Stepwise changes to a minibinder against a DUF192 protein

The target was a bacterial DUF192 domain-containing protein, with the sequence: MNKKKVVKIINATNGHFLAKIAVYADSFFSRLVGLLGKKSLEEGEGLVLKPCNMVHTIGMRFDIDVLFLSEANEILYIINEMKPQKISPLIKKSVLVVELPAGTIQKTNTQIGDEIELLVENKPA

The starting design was an 89-residue helical minibinder: SSELREEAAALHLEQFLQYERETVLSSMDEEERESITEEELAALMKLGVSGKTPEELYNILMDQYEDATDEELKAIIEELKEQLEEMNQ

This is the structural model for those sequences.
């Protein structure tokens, strides 16, 4: 089994961390599973889905914040506090989605047009 | 109105089902995609990217649009029609 890839996520426009340890889901099954089965996301956690331009919260048990990013890691669209049992719009130019604890976008003053930086972490020893 | 809500839900459902189909197909290499039967694909889709039937998804979308205004619904419908046309090219 390949080991999980994790990243730090930074709003490069304003310097705020959005996540300090986010799972990077770039396989079919990891994207499919997403956050299903989890009871929460803790502060500093997150999920990156790539490639991705549409998400849903069917079967989830908590709210999340959602960012849709372009190829240039620019925020194209934001969903604040996306409730369970919802289906997002399809964001045509999105190639990557970031899912964060609900309230993260507001706390960090993150806005459409901001640039996101993803920093790949080495696997813990 | 109920007609606009129903139309928005139906169009969004069509878009999501196409998205689910593309998601399943994209998980396959070229040989797998060329050899998969429609029956096998349908079975994979029932196991479900979302895990829901089309009827269940429609009801979820009807609930999602419960509080949308007619102006919001008209804009959503227009966008969905445009996107679906592009997906079918």
């Amino acid at each position: 089994m390949n080991k999980k890839k994790v990243v730090k996520i930074i709003n490069a426009t304003n310097g705020h961390f959005l996540a300090k340890i986010a799972v990077y889901a770039d396989s079919f099954f990891s994207r499919l599973v997403g956050l299903l089965g989890k009871k929460s996301l803790e502060e500093g956690e997150g999920l990156v889905l790539k490639p991705c331009n549409m998400v849903h919260t069917i079967g989830m048990r908590f709210d999340i914040d959602v960012l849709f990013l372009s190829e240039a890691n620019e925020i194209l669209y934001i969903i604040n506090e996306m409730k369970p049992q919802k289906i997002s719009p399809l964001i045509k130019k999105s190639v990557l989605v970031v899912e964060l604890p609900a309230g993260t976008i507001q706390k960090t003053n993150t806005q459409i047009g901001d640039e996101i930086e993803l920093l790949v972490e080495n696997k813990p020893a | 109105s109920s007609e606009l809500r129903e139309e928005a839900a139906a169009l969004h459902l069509e878009q999501f089902l196409q998205y689910e189909r593309e998601t399943v197909l994209s998980s396959m290499d070229e040989e797998e995609r060329e050899s998969i039967t429609e029956e096998e694909l349908a079975a994979l889709m029932k196991l479900g990217v979302s895990g829901k039937t089309p009827e269940e998804l429609y009801n979820i979308l009807m609930d999602q649009y419960e509080d949308a205004t007619d102006e919001e619904l008209k804009a959503i419908i227009e966008e969905l029609k445009e996107q679906l046309e592009e997906m079918n090219q």

The site on the target combined a helix bearing Phe28, Arg31 and Leu32 with two loop segments, one carrying Met54, His56 and Ile58, the other running from Gln85 to Lys92. The binder met it with helices 1, 3, 4 and 5. All structures and binding effects described here were computed, and none was measured. Each step was compared with the template, the best design up to that point.

In step 1, the His12→Trp mutant was predicted to bind far less avidly than the template. His12, in binder helix 1, had rested against the target's Ile87 and hydrogen-bonded to the backbone of its Ser88. The mutant could not be placed reliably on the target, perhaps because the larger indole could not reproduce that fit.

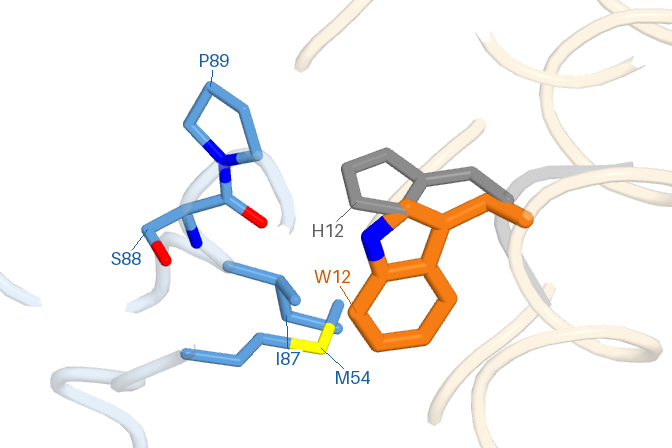
His12→Trp laid onto the template's pose near target Ile87 and Ser88, with the old side chain gray, the new one orange and target residues blue. In every panel, a dashed line is a polar contact in that particular model; some don't hold up in repeat predictions, and the text doesn't count them.

In step 2, Phe16→Tyr was expected to weaken binding. Either ring, projecting from helix 1, touched the target's Met54, His56 and Ile87, so the contacts did not explain the loss. The added hydroxyl may have been costly to bury in largely nonpolar surroundings.

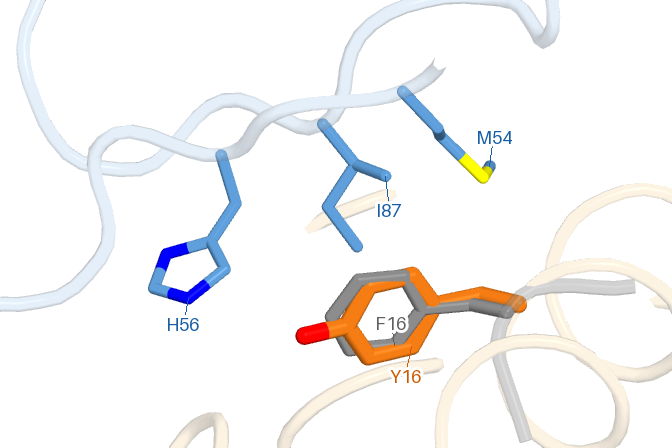
Phe16→Tyr beside target Met54, His56 and Ile87.

In step 3, modelled binding after Leu61→Met was worse than the template's. This helix 4 position touched the target's Ile87 both before and after. The longer, more flexible methionine found no new partner, and the contacts gave no clear reason for the decline.

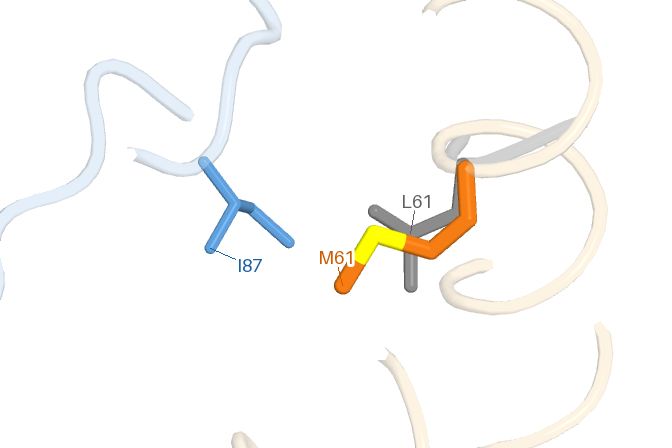
Leu61→Met next to target Ile87.

Step 4 introduced Gln15→Phe, and the binder was then predicted to engage the target far less readily. Gln15, in helix 1, had lain against the target's Met54 and Leu90, and its replacement left no dependable model of the complex. Although both neighbors were hydrophobic, the space may have suited a slim, flexible chain better than a rigid ring.

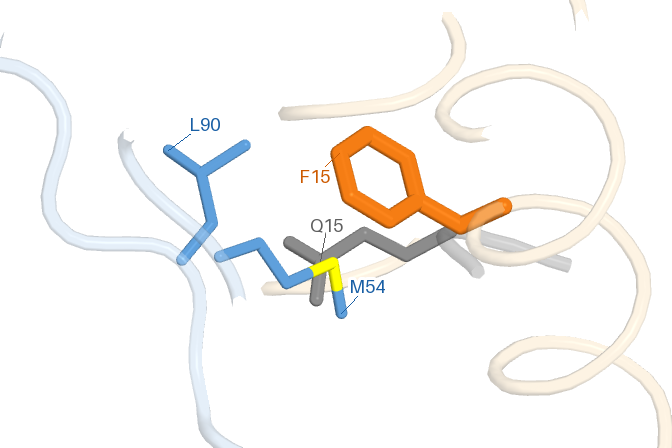
Gln15→Phe with target Met54 and Leu90.

With Tyr19→Met applied in step 5, computed binding was reduced. Tyr19, in helix 1, had touched the target's Met54 and hydrogen-bonded to its backbone. Methionine kept the touch and reached target Leu90, while binder Val24 met target Phe28, but the hydrogen bond disappeared. The added nonpolar contact evidently brought no net benefit.

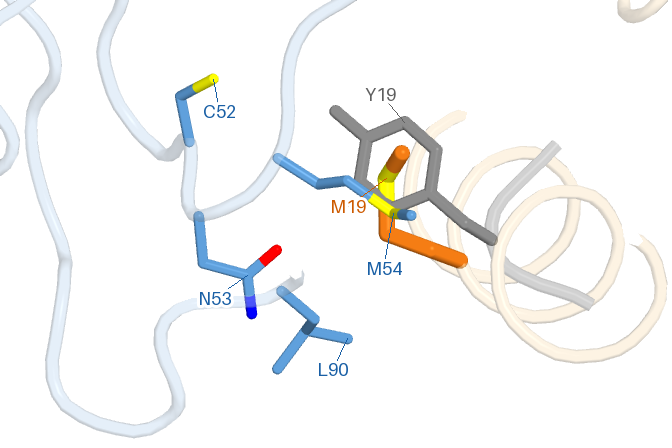
Tyr19→Met near target Asn53, Met54 and Leu90.

In step 6, the His12→Phe mutant was predicted to bind much less avidly, and its position on the target was uncertain. Phenylalanine is closer to histidine in size than tryptophan is, but has no side-chain group to bond with the backbone of target Ser88. Together, the two substitutions suggested that an aromatic ring alone was insufficient here.

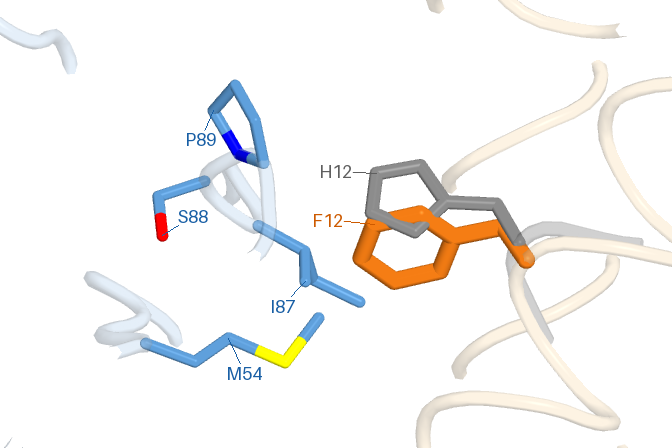
His12→Phe superimposed on the template's pose beside target Ile87 and Ser88.

In step 7, Gln64→Leu was expected to weaken binding severely. Gln64, in helix 4, had leaned on the target's Lys86 and hydrogen-bonded to the backbone of its Ile87. No trustworthy arrangement emerged with leucine, which lacks the amide and may have left that backbone group without a partner.

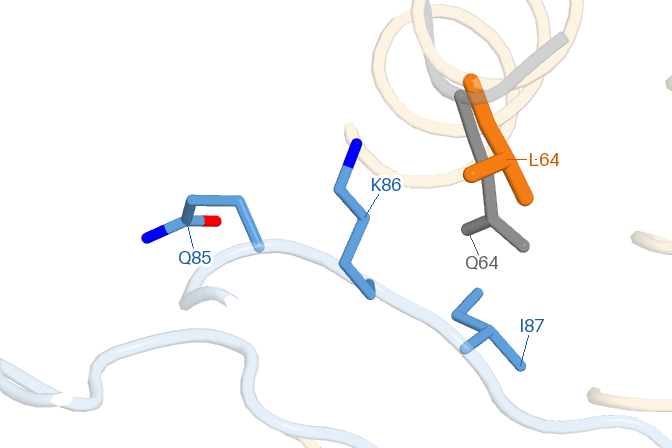
Gln64→Leu laid onto the template's pose near target Lys86 and Ile87.

In step 8, predicted binding after Tyr19→Asp was better than the template's. Aspartate still touched the target's Met54, though without the hydrogen bond. Elsewhere, binder Gly48 gained a backbone hydrogen bond to target His56, while binder Thr23 and Val49 lost contact with target Phe28 and Leu32, respectively. The short side chain may have let the binder settle differently, and the tyrosine's bond was apparently dispensable. This variant became the template.

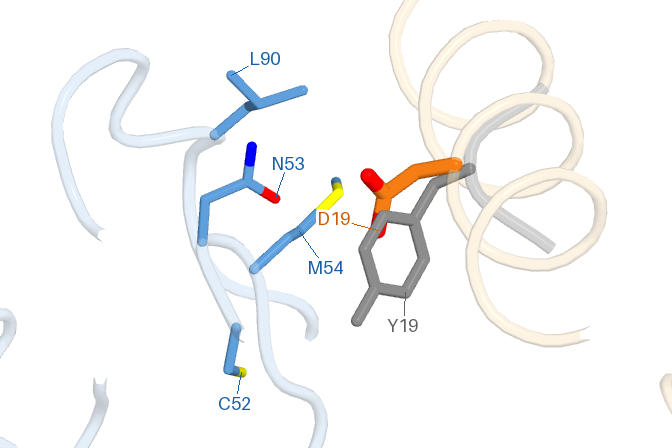
Tyr19→Asp near target Asn53, Met54 and Leu90.

Step 9 brought in Leu61→Phe, and the modelled binder then bound far less readily. The ring kept leucine's contact with target Ile87, but binder His12 lost its own contact with that residue. New contacts with the target's Ser27, Phe29 and Leu90 did not compensate. Extra bulk at position 61 probably disturbed the fit around Ile87.

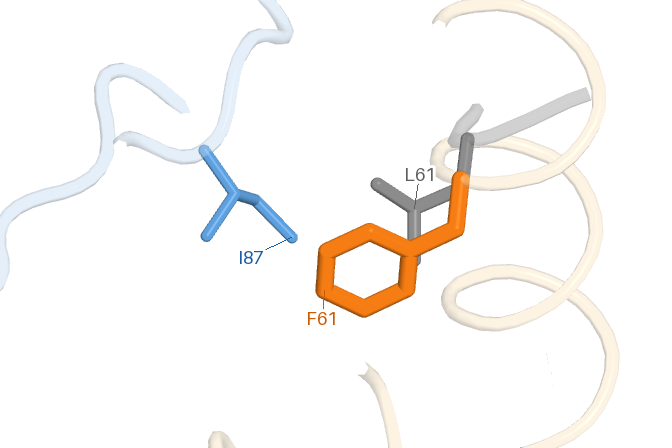
Leu61→Phe next to target Ile87.

With Phe16→Leu applied in step 10, predicted binding was sharply reduced. In this template, Phe16 spanned the target's Met54, His56, Ile58 and Ile87, joining the two loop segments. The leucine variant had no credible placement, possibly because a smaller, branched side chain could not cover the same surface.

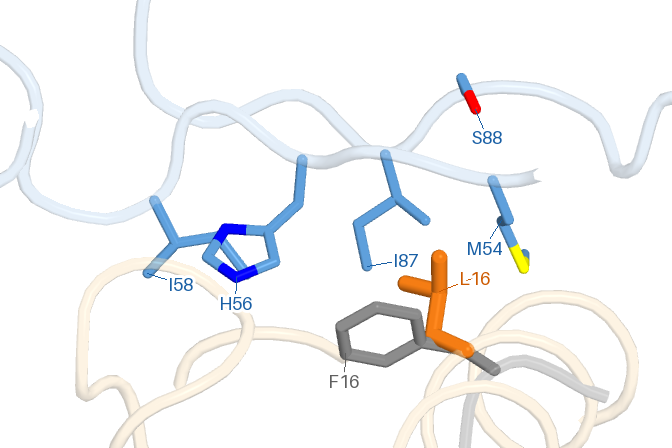
Phe16→Leu superimposed on the template's pose among target Met54, His56, Ile58 and Ile87.

In step 11, the mutant combining His12→Val, Gly48→Tyr and Met87→Leu was predicted to bind far less avidly. Val12 only grazed the target's Met54 and Ile87, and the bond to its Ser88 was gone. In helix 5, binder residue 87 and Gln83 both lost their hold on target Leu90. Tyr48, in helix 3, kept the backbone bond to target His56, touched that residue and Phe28, and hydrogen-bonded to Arg31. The loss was consistent with the earlier His12 substitutions, but could not be assigned to any single change.

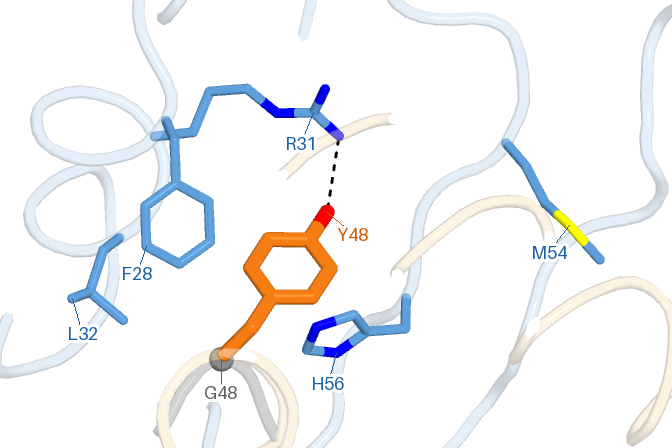
Gly48→Tyr with target Phe28, Arg31 and His56.

In step 12, Thr23→Leu, Leu47→Asp and Ile60→Val together were expected to weaken binding greatly. Thr23, in helix 1, had brushed the target's Arg31, while Leu47 in helix 3 had met its Leu32 and Ile60 in helix 4 its Ile58. The new complex could not be modelled with confidence. A charge facing Leu32 or a shorter chain facing Ile58 could each have been costly, but neither was tested alone.

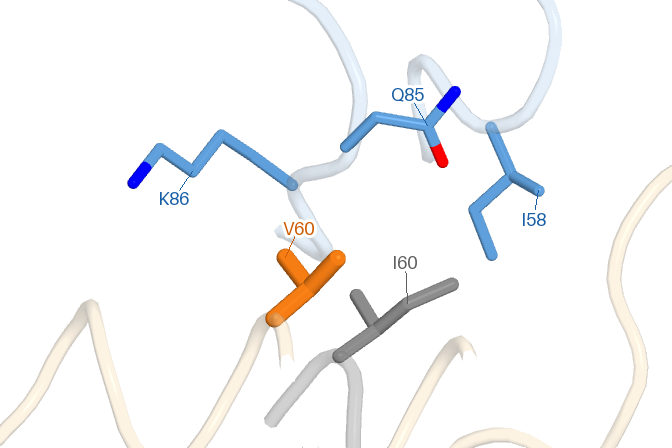
Ile60→Val laid onto the template's pose near target Ile58, Gln85 and Lys86.

In step 13, computed binding after Leu47→Ile was about on par with the template's. Both isomers touched the target's Leu32, suggesting that this hydrophobic contact tolerated different branching. The template kept leucine.

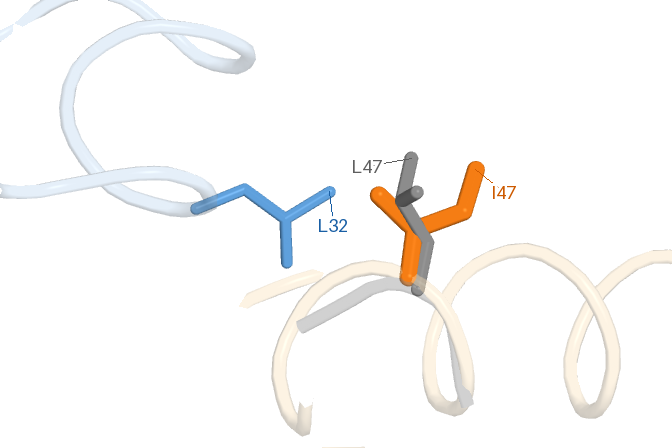
Leu47→Ile against target Leu32.

Step 14 combined Phe16→Leu, Leu44→Ile and Leu57→Tyr, and the binder was predicted to bind far less readily, with no reliable orientation on the target. Leu44 in helix 3 and Leu57 in helix 4 had only skimmed the target's Leu32 and Ile58, respectively. Since Phe16→Leu had produced a large loss by itself, little could be learned about its companions, except that they did not rescue it.

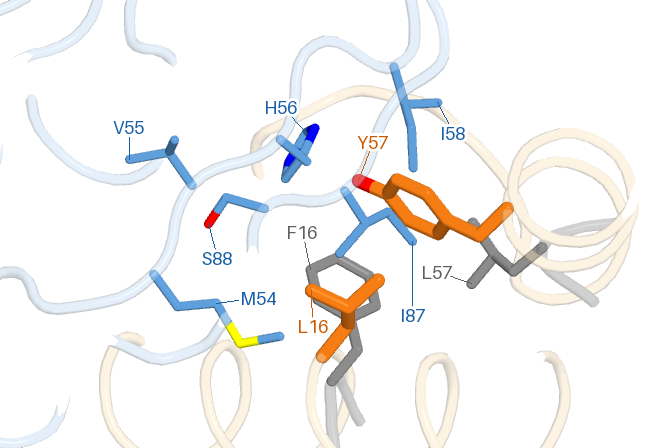
Phe16→Leu and Leu57→Tyr superimposed on the template's pose near target Met54, His56, Ile58 and Ile87.

With Phe16→Trp applied in step 15, modelled binding was greatly reduced. Phenylalanine's contacts across the target loops gave way to an uncertain placement. Smaller, larger and more polar replacements had now all scored below it, implying a space closely matched to a plain phenyl ring.

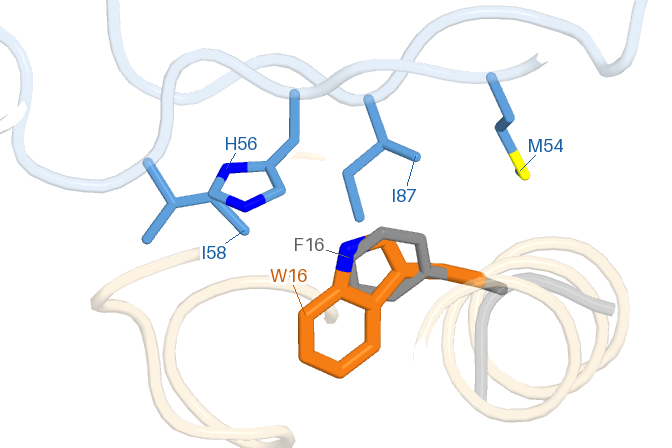
Phe16→Trp laid onto the template's pose among target Met54, His56, Ile58 and Ile87.

In step 16, the Leu61→Ala mutant was predicted to bind more avidly than the template. Alanine gave up leucine's contact with target Ile87 and made no lasting contact of its own. Along helix 1, however, binder Thr23 came against the target's Phe28 and Arg31, and binder Ser27 hydrogen-bonded to the Phe28 backbone. Given the losses with methionine and phenylalanine, removing bulk probably allowed the binder to seat better overall. The change was carried forward.

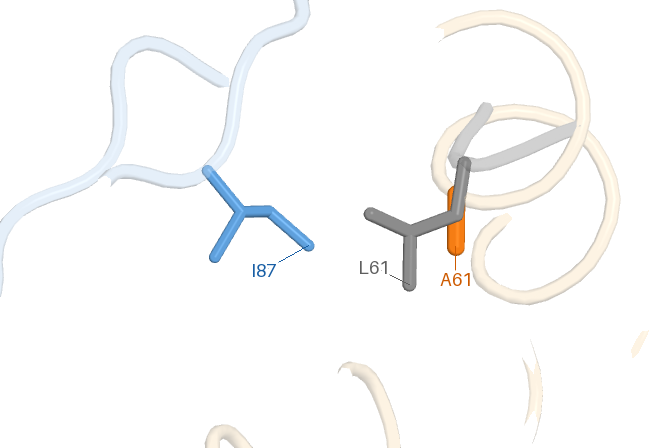
Leu61→Ala next to target Ile87.

In step 17, Asp19→Tyr, Glu22→Arg and Thr23→Asp together were expected to improve binding. The restored Tyr19 touched the target's Asn53 and Met54, and hydrogen-bonded to both the side chain and backbone of Asn53, a different partner from its original one. Asp23 stayed against target Phe28 and formed a salt bridge with Arg31. Position 22 made no persistent contact before or after, and binder Met87 lost its contact with target Leu90. The new polar pairings plausibly explained the gain, although no change was isolated. All three entered the template.

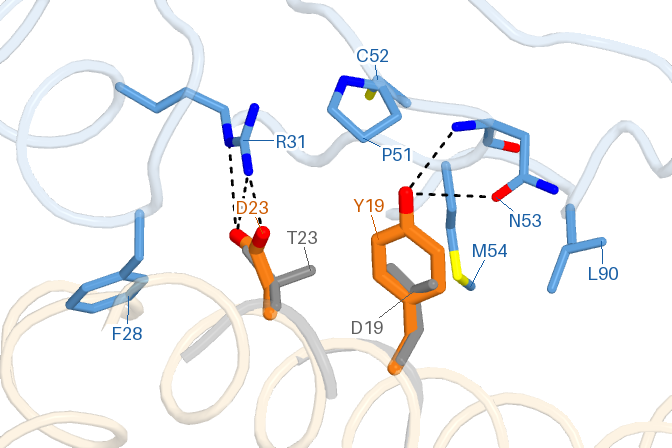
Asp19→Tyr and Thr23→Asp with target Phe28, Arg31, Asn53 and Met54.

In step 18, predicted binding after Lys52→Tyr was roughly level with the template's. Lys52, in a binder loop, had touched the target's Ile58. Tyrosine kept that contact and added a hydrogen bond and contact with target Gln85, while binder Leu57 also met Ile58. These additions brought no clear advantage, and lysine was retained.

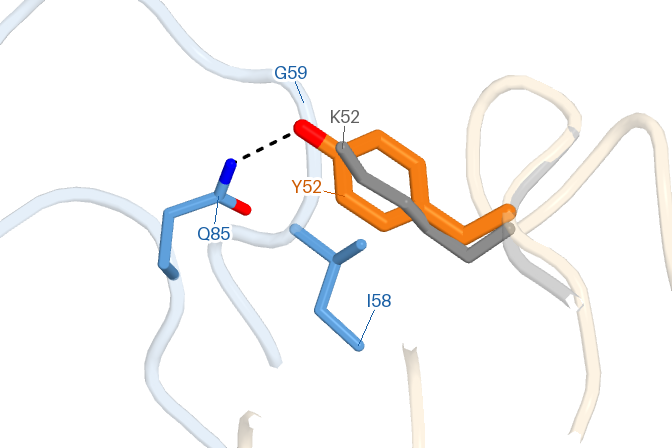
Lys52→Tyr near target Ile58, Gly59 and Gln85.

Step 19 introduced Lys52→Phe, and the binder was expected to bind about as before. The ring reached the target's Gly59 and Gln85 as well as Ile58, and binder Leu57 again touched Ile58. Position 52 thus seemed tolerant, with extra contacts counting for little. The template was unchanged.

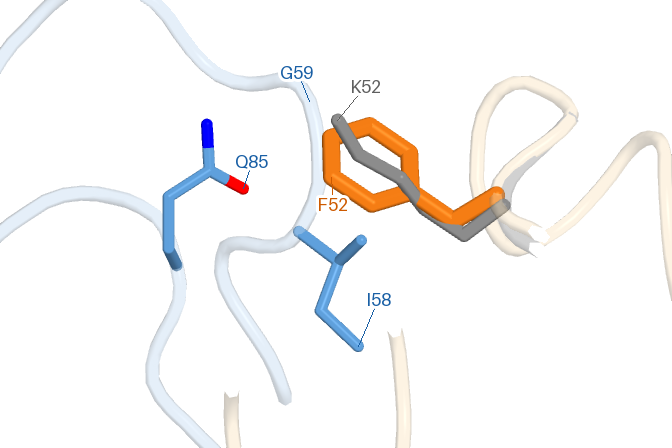
Lys52→Phe near target Ile58, Gly59 and Gln85.

The best design overall came from step 17, with the sequence: SSELREEAAALHLEQFLQYERRDVLSSMDEEERESITEEELAALMKLGVSGKTPEELYNIAMDQYEDATDEELKAIIEELKEQLEEMNQ

It differed from the start by Glu22→Arg, Thr23→Asp and Leu61→Ala, position 19 having returned to tyrosine. It was predicted to bind far better than the starting design, with a confidently modelled interface.

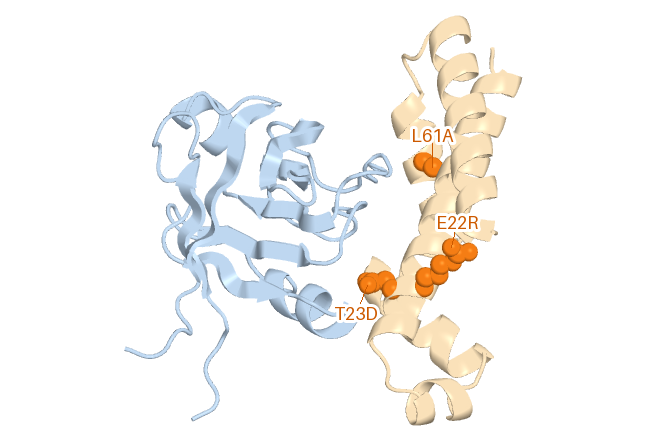
The final complex, with the target pale blue, the binder pale orange and side chains that differ from the start as orange spheres.

For this target, the predictions favored a binder that covered the hydrophobic loop residues while pairing with the nearby backbone. The central binder positions were Phe16, against target Met54, His56, Ile58 and Ile87, and the polar His12 and Gln64, bonded to the backbone of target Ser88 and Ile87. Gln15 was preferred to a phenyl ring beside target Met54 and Leu90, and position 61 was best kept small.

Around this center, the favored design placed Tyr19 by target Asn53, an acidic residue at position 23 opposite target Arg31, and Ser27 against the backbone of target Phe28, although their separate contributions were not established. Binder position 47 accepted leucine or isoleucine against target Leu32, and position 52 accepted lysine, tyrosine or phenylalanine. The predictions argued against replacing Phe16, exchanging His12, Gln15 or Gln64 for hydrophobic side chains, and adding bulk at position 61 beside the target's Ile87.